# Substitutions in a minibinder against a DinB family protein

The target is a DinB family protein from Acidobacteriota.

Target sequence: MKAESASENIAKEDLLKDLLLLVHETFEGSPEDGSAYLDRGTGVFSTVSGLGSGEVSADLNGTSIVAHVEHLKFYLDRLVEFIEGRTEPVNWDQSWLIDTVDDQEWEVLKAGLRKSYENVLRCFAEVPVWDQDKIGEAMAIIAHSAYHLGAIRQMAKAVRPQDKGKRQD

Starting minibinder: SEKVIELFKELIKEFEDEDEEQYKILTDMLARLENESDPKSSKRLLIFILYAFRDNFSDEYPEYKELFEEMLEEVAKSS

In silico complex, binder last:
Amino acid sequence: MKAESASENIAKEDLLKDLLLLVHETFEGSPEDGSAYLDRGTGVFSTVSGLGSGEVSADLNGTSIVAHVEHLKFYLDRLVEFIEGRTEPVNWDQSWLIDTVDDQEWEVLKAGLRKSYENVLRCFAEVPVWDQDKIGEAMAIIAHSAYHLGAIRQMAKAVRPQDKGKRQD
Amino acid sequence: SEKVIELFKELIKEFEDEDEEQYKILTDMLARLENESDPKSSKRLLIFILYAFRDNFSDEYPEYKELFEEMLEEVAKSS
Repeated sequence: MKAESASENIAKEDLLKDLLLLVHETFEGSPEDGSAYLDRGTGVFSTVSGLGSGEVSADLNGTSIVAHVEHLKFYLDRLVEFIEGRTEPVNWDQSWLIDTVDDQEWEVLKAGLRKSYENVLRCFAEVPVWDQDKIGEAMAIIAHSAYHLGAIRQMAKAVRPQDKGKRQD
Repeated sequence: SEKVIELFKELIKEFEDEDEEQYKILTDMLARLENESDPKSSKRLLIFILYAFRDNFSDEYPEYKELFEEMLEEVAKSS
């Protein structure tokens, strides 16, 4: 008989599997039969790919969707740096520099966000020893990404009727 | 300034053989910056270019990382 509650260790492989599963779902969306927490079609990439530069630049009470996307990307990149050994402070004000984009800038930011996400996946897979700080930083990446996904999805509801009415004629 | 533009042109060449997609993007954005007369659009283009250099040059050229972060901080203060 084995006492499941008596285990005081987590296998590295199990931790990594769940970190990757949650990051993947947050960005790529839930698998067909295995959602951890998202409704289908509600991941970051499907959400932003449906929005044009005008929609993401719309001012919603002093912020915009694209400001949150920039901040999300900045956070991913800086926390990967922390996991990889950065000790210098981060100037978090630099994560909020963009609040509007044109079409080319929007495509660049979306491509950059995907590159940042892929870098998170690489980073997690390459960590040789998961100490408490790295575990905390990986969990923060997931929580922060889900937080901003939720914000972006609510803002998208505010702009989508405008887009649907445009040129529907 | 013209000196900053020339620095960016030299740094972009580092991407030509290593990351052709990034090289093309930065080349296009730098050309836009050189020809942009609207101050808000110029500021935004500069920020995007600086993001790309900071995020892609940090590992190879750590001395430039501090420079790019300082330039971003200065751009952030300008209206």

All structures and outcomes here come from computer prediction, and real binding may differ.

1. The I47N mutant ranks far worse than the starting design, which remains the baseline. Binder I47, on helix 3, rests against L97 and I98 in a target loop. With asparagine there, no reliable pose is predicted for the complex. A small polar amide is probably a poor partner for these hydrophobic side chains.

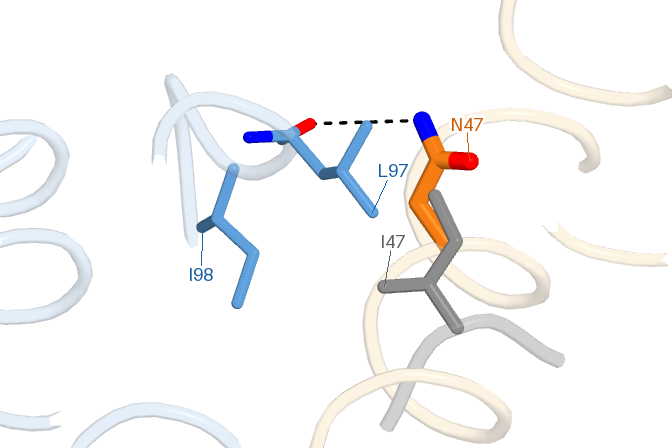
Binder I47N beside target L97 and I98, with the old side chain gray, the new one orange and target residues blue, as in all close-ups. Only one of the repeated predictions is pictured each time, with dashes for its possible hydrogen bonds; the text counts only contacts that most of the models share.

2. I47Y/D55E, both on helix 3, is inferior by the score and is set aside. The tyrosine still covers target L97 and I98 and adds a hydrogen bond to target E70. Like the aspartate before it, binder E55 pairs with target K73 near the like-charged D77. Elsewhere, binder R32 loses target Q104 and binder F48 loses target L109. The larger ring may shift the fit, but either substitution could be responsible.

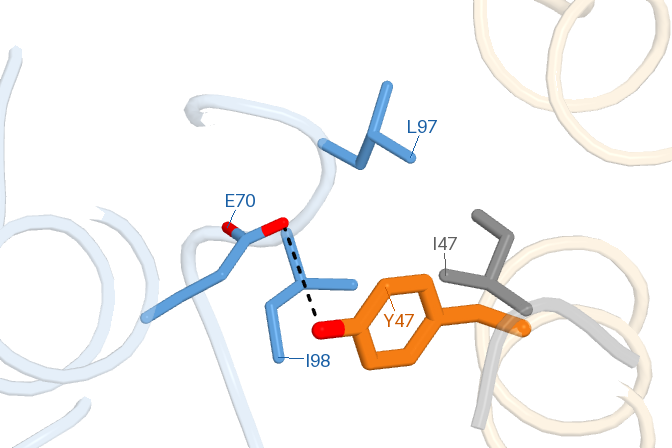
Binder I47Y with target E70, L97 and I98.

3. A76V, on helix 4, ranks better and becomes the baseline. The alanine only grazes target L97, whereas valine packs against it. Burying more of this hydrophobic residue plausibly outweighs the loss of a hydrogen bond from binder Y51 to the backbone of target Q94.

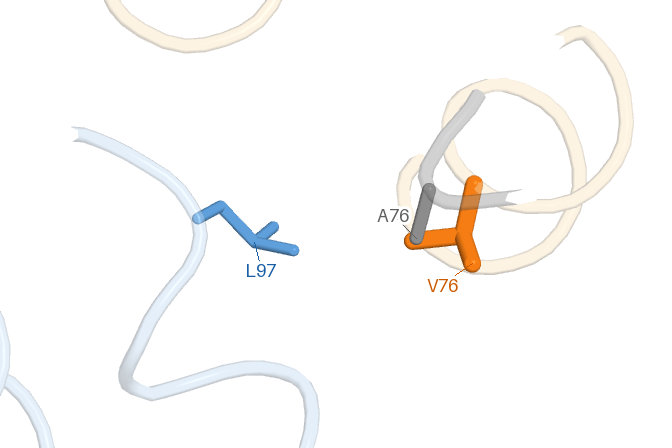
Binder A76V next to target L97.

4. With D55Y the design ranks worse, so the aspartate stays. Tyrosine gives up the salt bridge to target K73, instead making a backbone hydrogen bond with that residue and lying against target F74, R78 and Q94. Meanwhile, binder I47 leaves target L97, and binder R44 stops packing on target I98 and E105. The new contacts apparently fail to repay those losses.

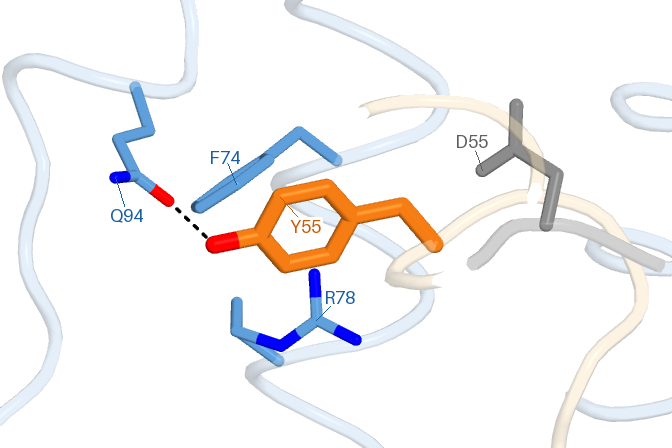
Binder D55Y with target F74, R78 and Q94, the old binder superimposed on the new pose.

5. R54Y, on helix 3, is superior by the score and joins A76V in the baseline. The arginine forms a salt bridge with target E81 but sits close to the positive target R78. Tyrosine hydrogen-bonds to both and packs against target D77, while nearby binder Y51 gains contact with target K73 and F74. A neutral side chain that can donate and accept hydrogen bonds seems well matched to this patch of mixed charge.

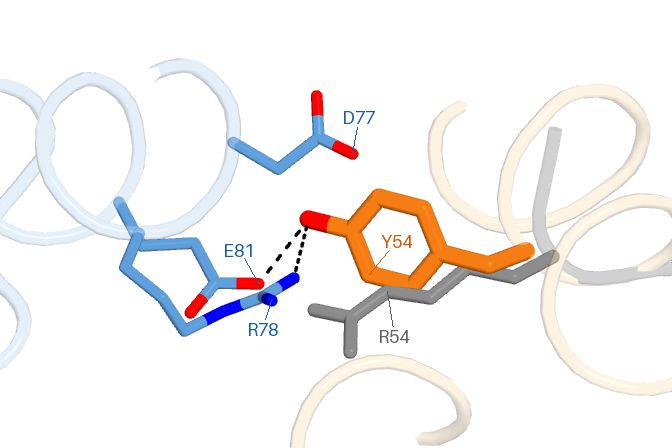
Binder R54Y among target D77, R78 and E81.

6. The double mutant Y54F/N56D ranks far worse and is dropped. Phenylalanine lacks the hydroxyl for bonding to target R78 and E81, and it also loses the packing on target D77. Binder position 56, which has no stable contact in the baseline, gains a salt bridge to target K115. The missing hydroxyl is a likely cause, although the aspartate may contribute.

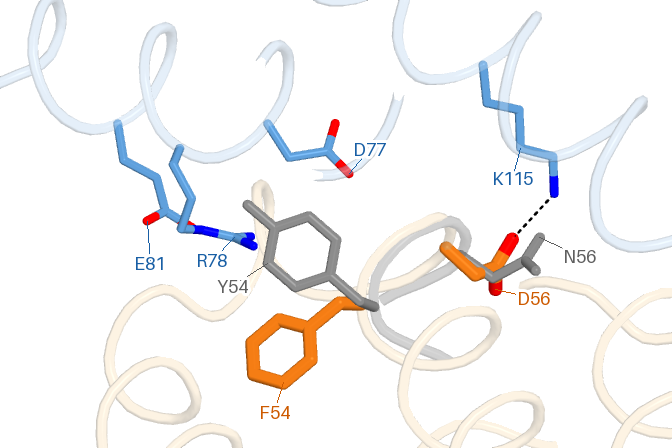
Binder Y54F and N56D with target D77, R78, E81 and K115.

7. I47A is inferior by a wide margin, and the isoleucine is retained. Alanine still touches target L97 but no longer reaches I98. Together with the asparagine and tyrosine mutants, this suggests that the site prefers a nonpolar side chain of medium size, long enough to span both target residues.

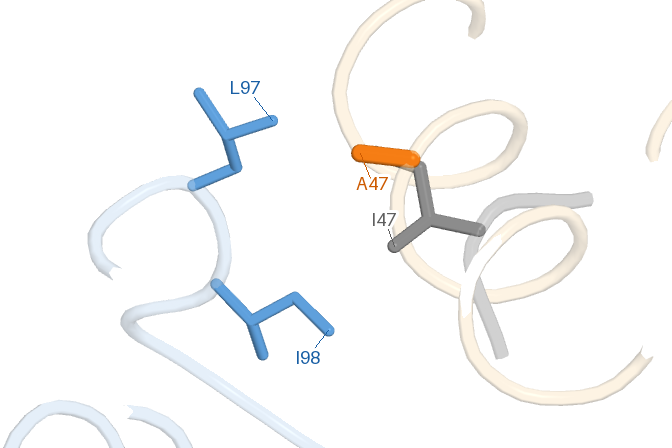
Binder I47A facing target L97 and I98.

8. Y54Q ranks worse, leaving the baseline unchanged. Although glutamine can form hydrogen bonds, it holds none of the tyrosine's contacts with target D77, R78 and E81, and binder Y51 slips off target K73 and F74. Since neither a plain ring nor a flexible amide engages this patch, the site probably needs a polar tip on a rigid ring.

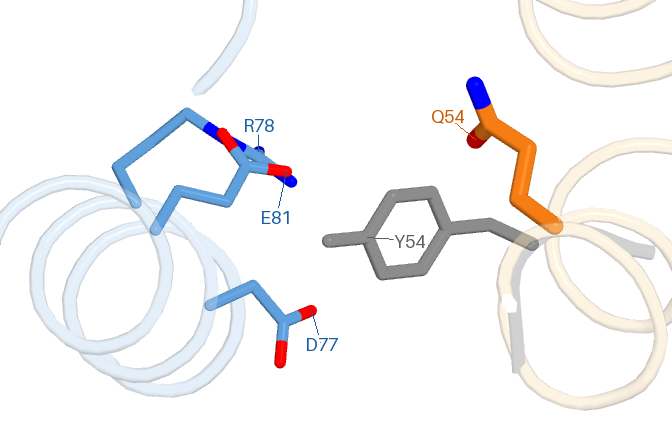
Binder Y54Q with target D77, R78 and E81.

9. K65R, on helix 4, is about level with the baseline by the score and is not adopted. Both lysine and arginine lie against target E81 and form a salt bridge with target E84. Arginine also comes near the positive target R122, which may offset the packing that binder R44 and L72 regain elsewhere.

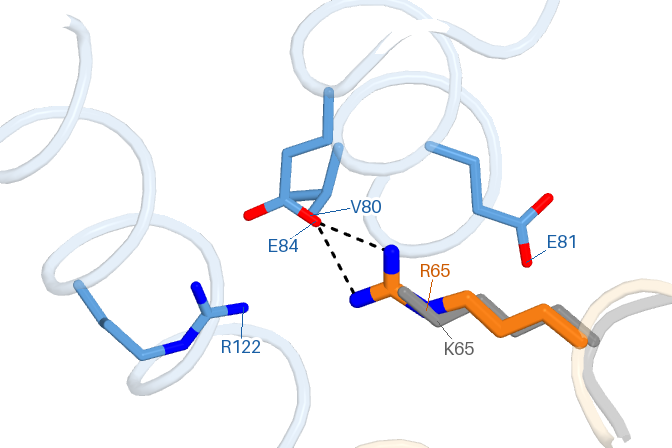
Binder K65R near target V80, E81, E84 and R122.

10. F48I/F68Y ranks better, and both substitutions enter the baseline alongside A76V/R54Y. On helix 3, isoleucine keeps the phenylalanine's packing on target I98 and E105 but trades V101 and L109 for V108. Neighboring binder R44 and L45 now pack on target E105 too. On helix 4, Y68 preserves the ring's contact with target R78 and adds a hydrogen bond to it. A closer fit at 48 and the hydroxyl at 68 could each help, but neither is tested alone.

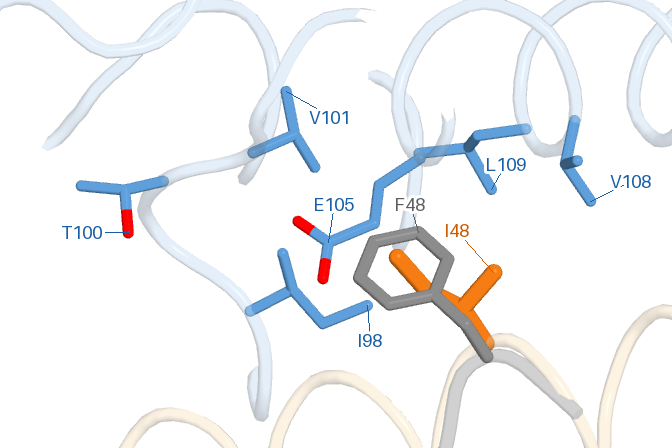
Binder F48I with target I98, T100, V101, E105, V108 and L109.

11. L72K, on helix 4, is inferior by the score and is discarded. Lysine packs on target Q94 as leucine does, and adds a hydrogen bond to its backbone. However, binder Y51 loses its own bond to that backbone, and binder Y68 and V75 stop packing on target R78 and L97, respectively. The new bond seems to come at the expense of its neighbors.

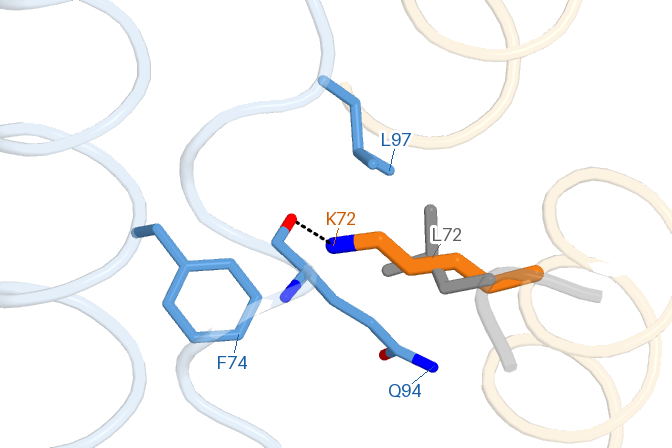
Binder L72K beside target F74, Q94 and L97.

12. D28K/R32K, both on helix 2, ranks worse and is not kept. Binder position 28 merely brushes target Q104 with either residue. Binder R32 forms salt bridges with target D102 and E105 and a hydrogen bond with Q104, of which lysine keeps only the D102 bridge. Arginine's broad guanidinium group can serve several partners at once, which may explain the decline, though the charge reversal at 28 could also matter.

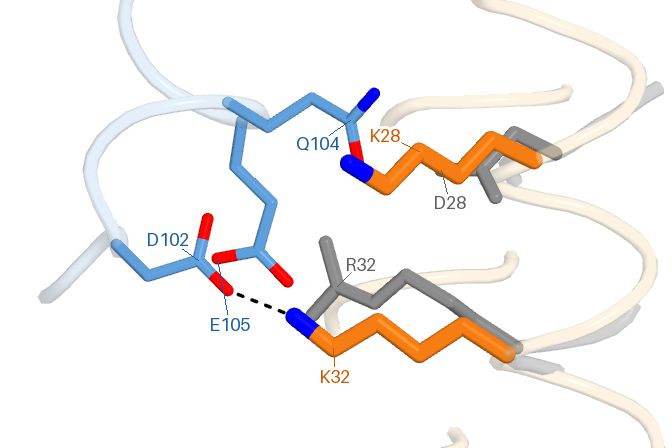
Binder R32K and D28K with target D102, Q104 and E105.

13. R32K/F57R also ranks worse, so the baseline holds. Binder K32 again pairs only with target D102, and position 57, on helix 3, makes no lasting target contact before or after. Binder Y51, E73 and V75 also lose contacts with target Q94, N91 and L97, respectively. Both R32K mutants rank lower, which points to a role for the arginine without isolating it.

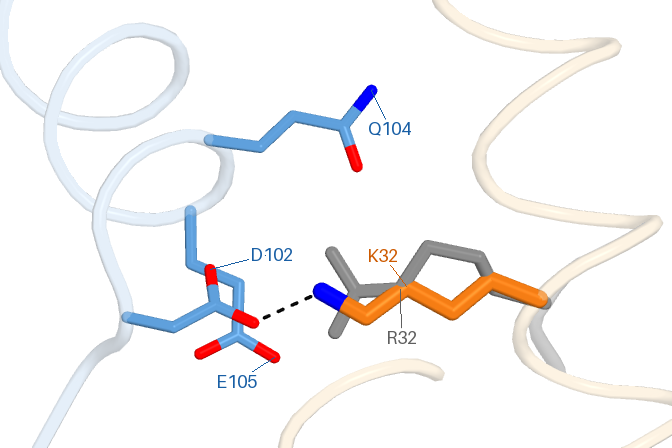
Binder R32K with target D102, Q104 and E105.

14. The charge reversal K65E is inferior by the score and is rejected. In the current baseline, binder K65 packs on target E81 and forms a salt bridge with it, despite the nearby target R86. Glutamate makes no stable contact, and binder Y68 disengages from target R78. Given that arginine is tolerated here, this acidic stretch of the target likely calls for a positive partner.

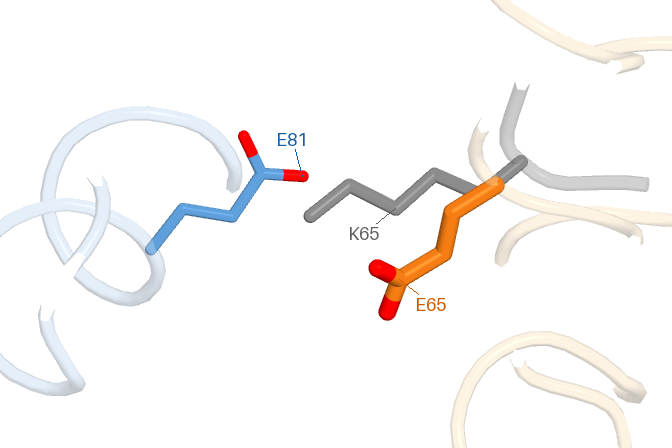
Binder K65E opposite target E81.

15. M29F/F57R ranks far worse and is not carried forward. Binder M29, on helix 2, touches target V108, and phenylalanine extends that contact to Q104 and E105. Binder R57 again finds no steady partner, and binder Y51, E73 and V75 lose the same contacts as in R32K/F57R. The shared losses hint that F57R disturbs the binder's own helix packing, but the stiffer ring at 29 may add to the cost.

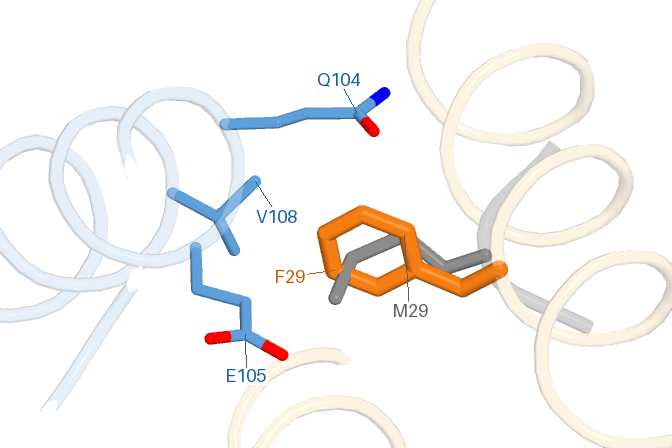
Binder M29F against target Q104, E105 and V108.

The best design overall is F48I/R54Y/F68Y/A76V. It ranks far better than the starting minibinder, and its interface is predicted with confidence.

Final sequence: SEKVIELFKELIKEFEDEDEEQYKILTDMLARLENESDPKSSKRLLIIILYAFYDNFSDEYPEYKELYEEMLEEVVKSS

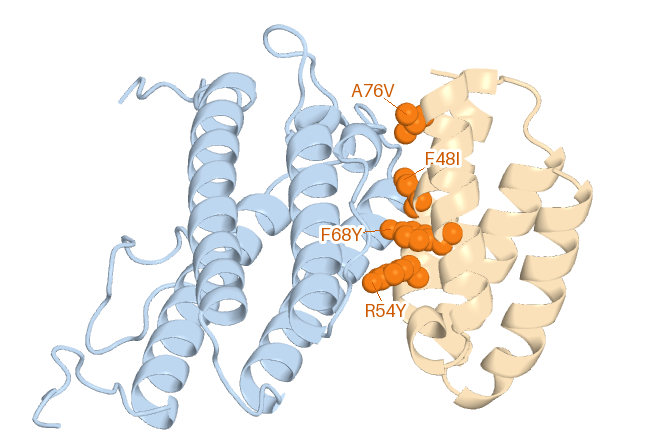
The final complex, with the target pale blue, the binder pale orange and side chains that differ from the start as orange spheres.

Against this target, the predictions favor aliphatic side chains around the loop bearing L97 and I98. Binder I47 is especially sensitive to replacement, and valine improves on alanine at 76. Binder I48 and V75 complete that cover in the best design, where binder L72 and Y51 contact the nearby target Q94.

On the charged target helix carrying D77, R78 and E81, the predictions favor tyrosine at binder position 54. They are also consistent with tyrosine at 68, although its benefit cannot be separated from that of I48. Around these residues, the preferred charges are lysine or arginine at binder 65, aspartate at 55 facing target K73, and probably arginine at 32 facing target D102 and E105.

The predictions argue against a small or polar residue at binder position 47, replacing Y54, tyrosine at 55, an acid at 65 and lysine at 72. F57R and M29F warrant caution, though they appear only in double mutants. A new hydrogen bond or wider contact tends not to pay off when the surrounding interface loosens to accommodate it.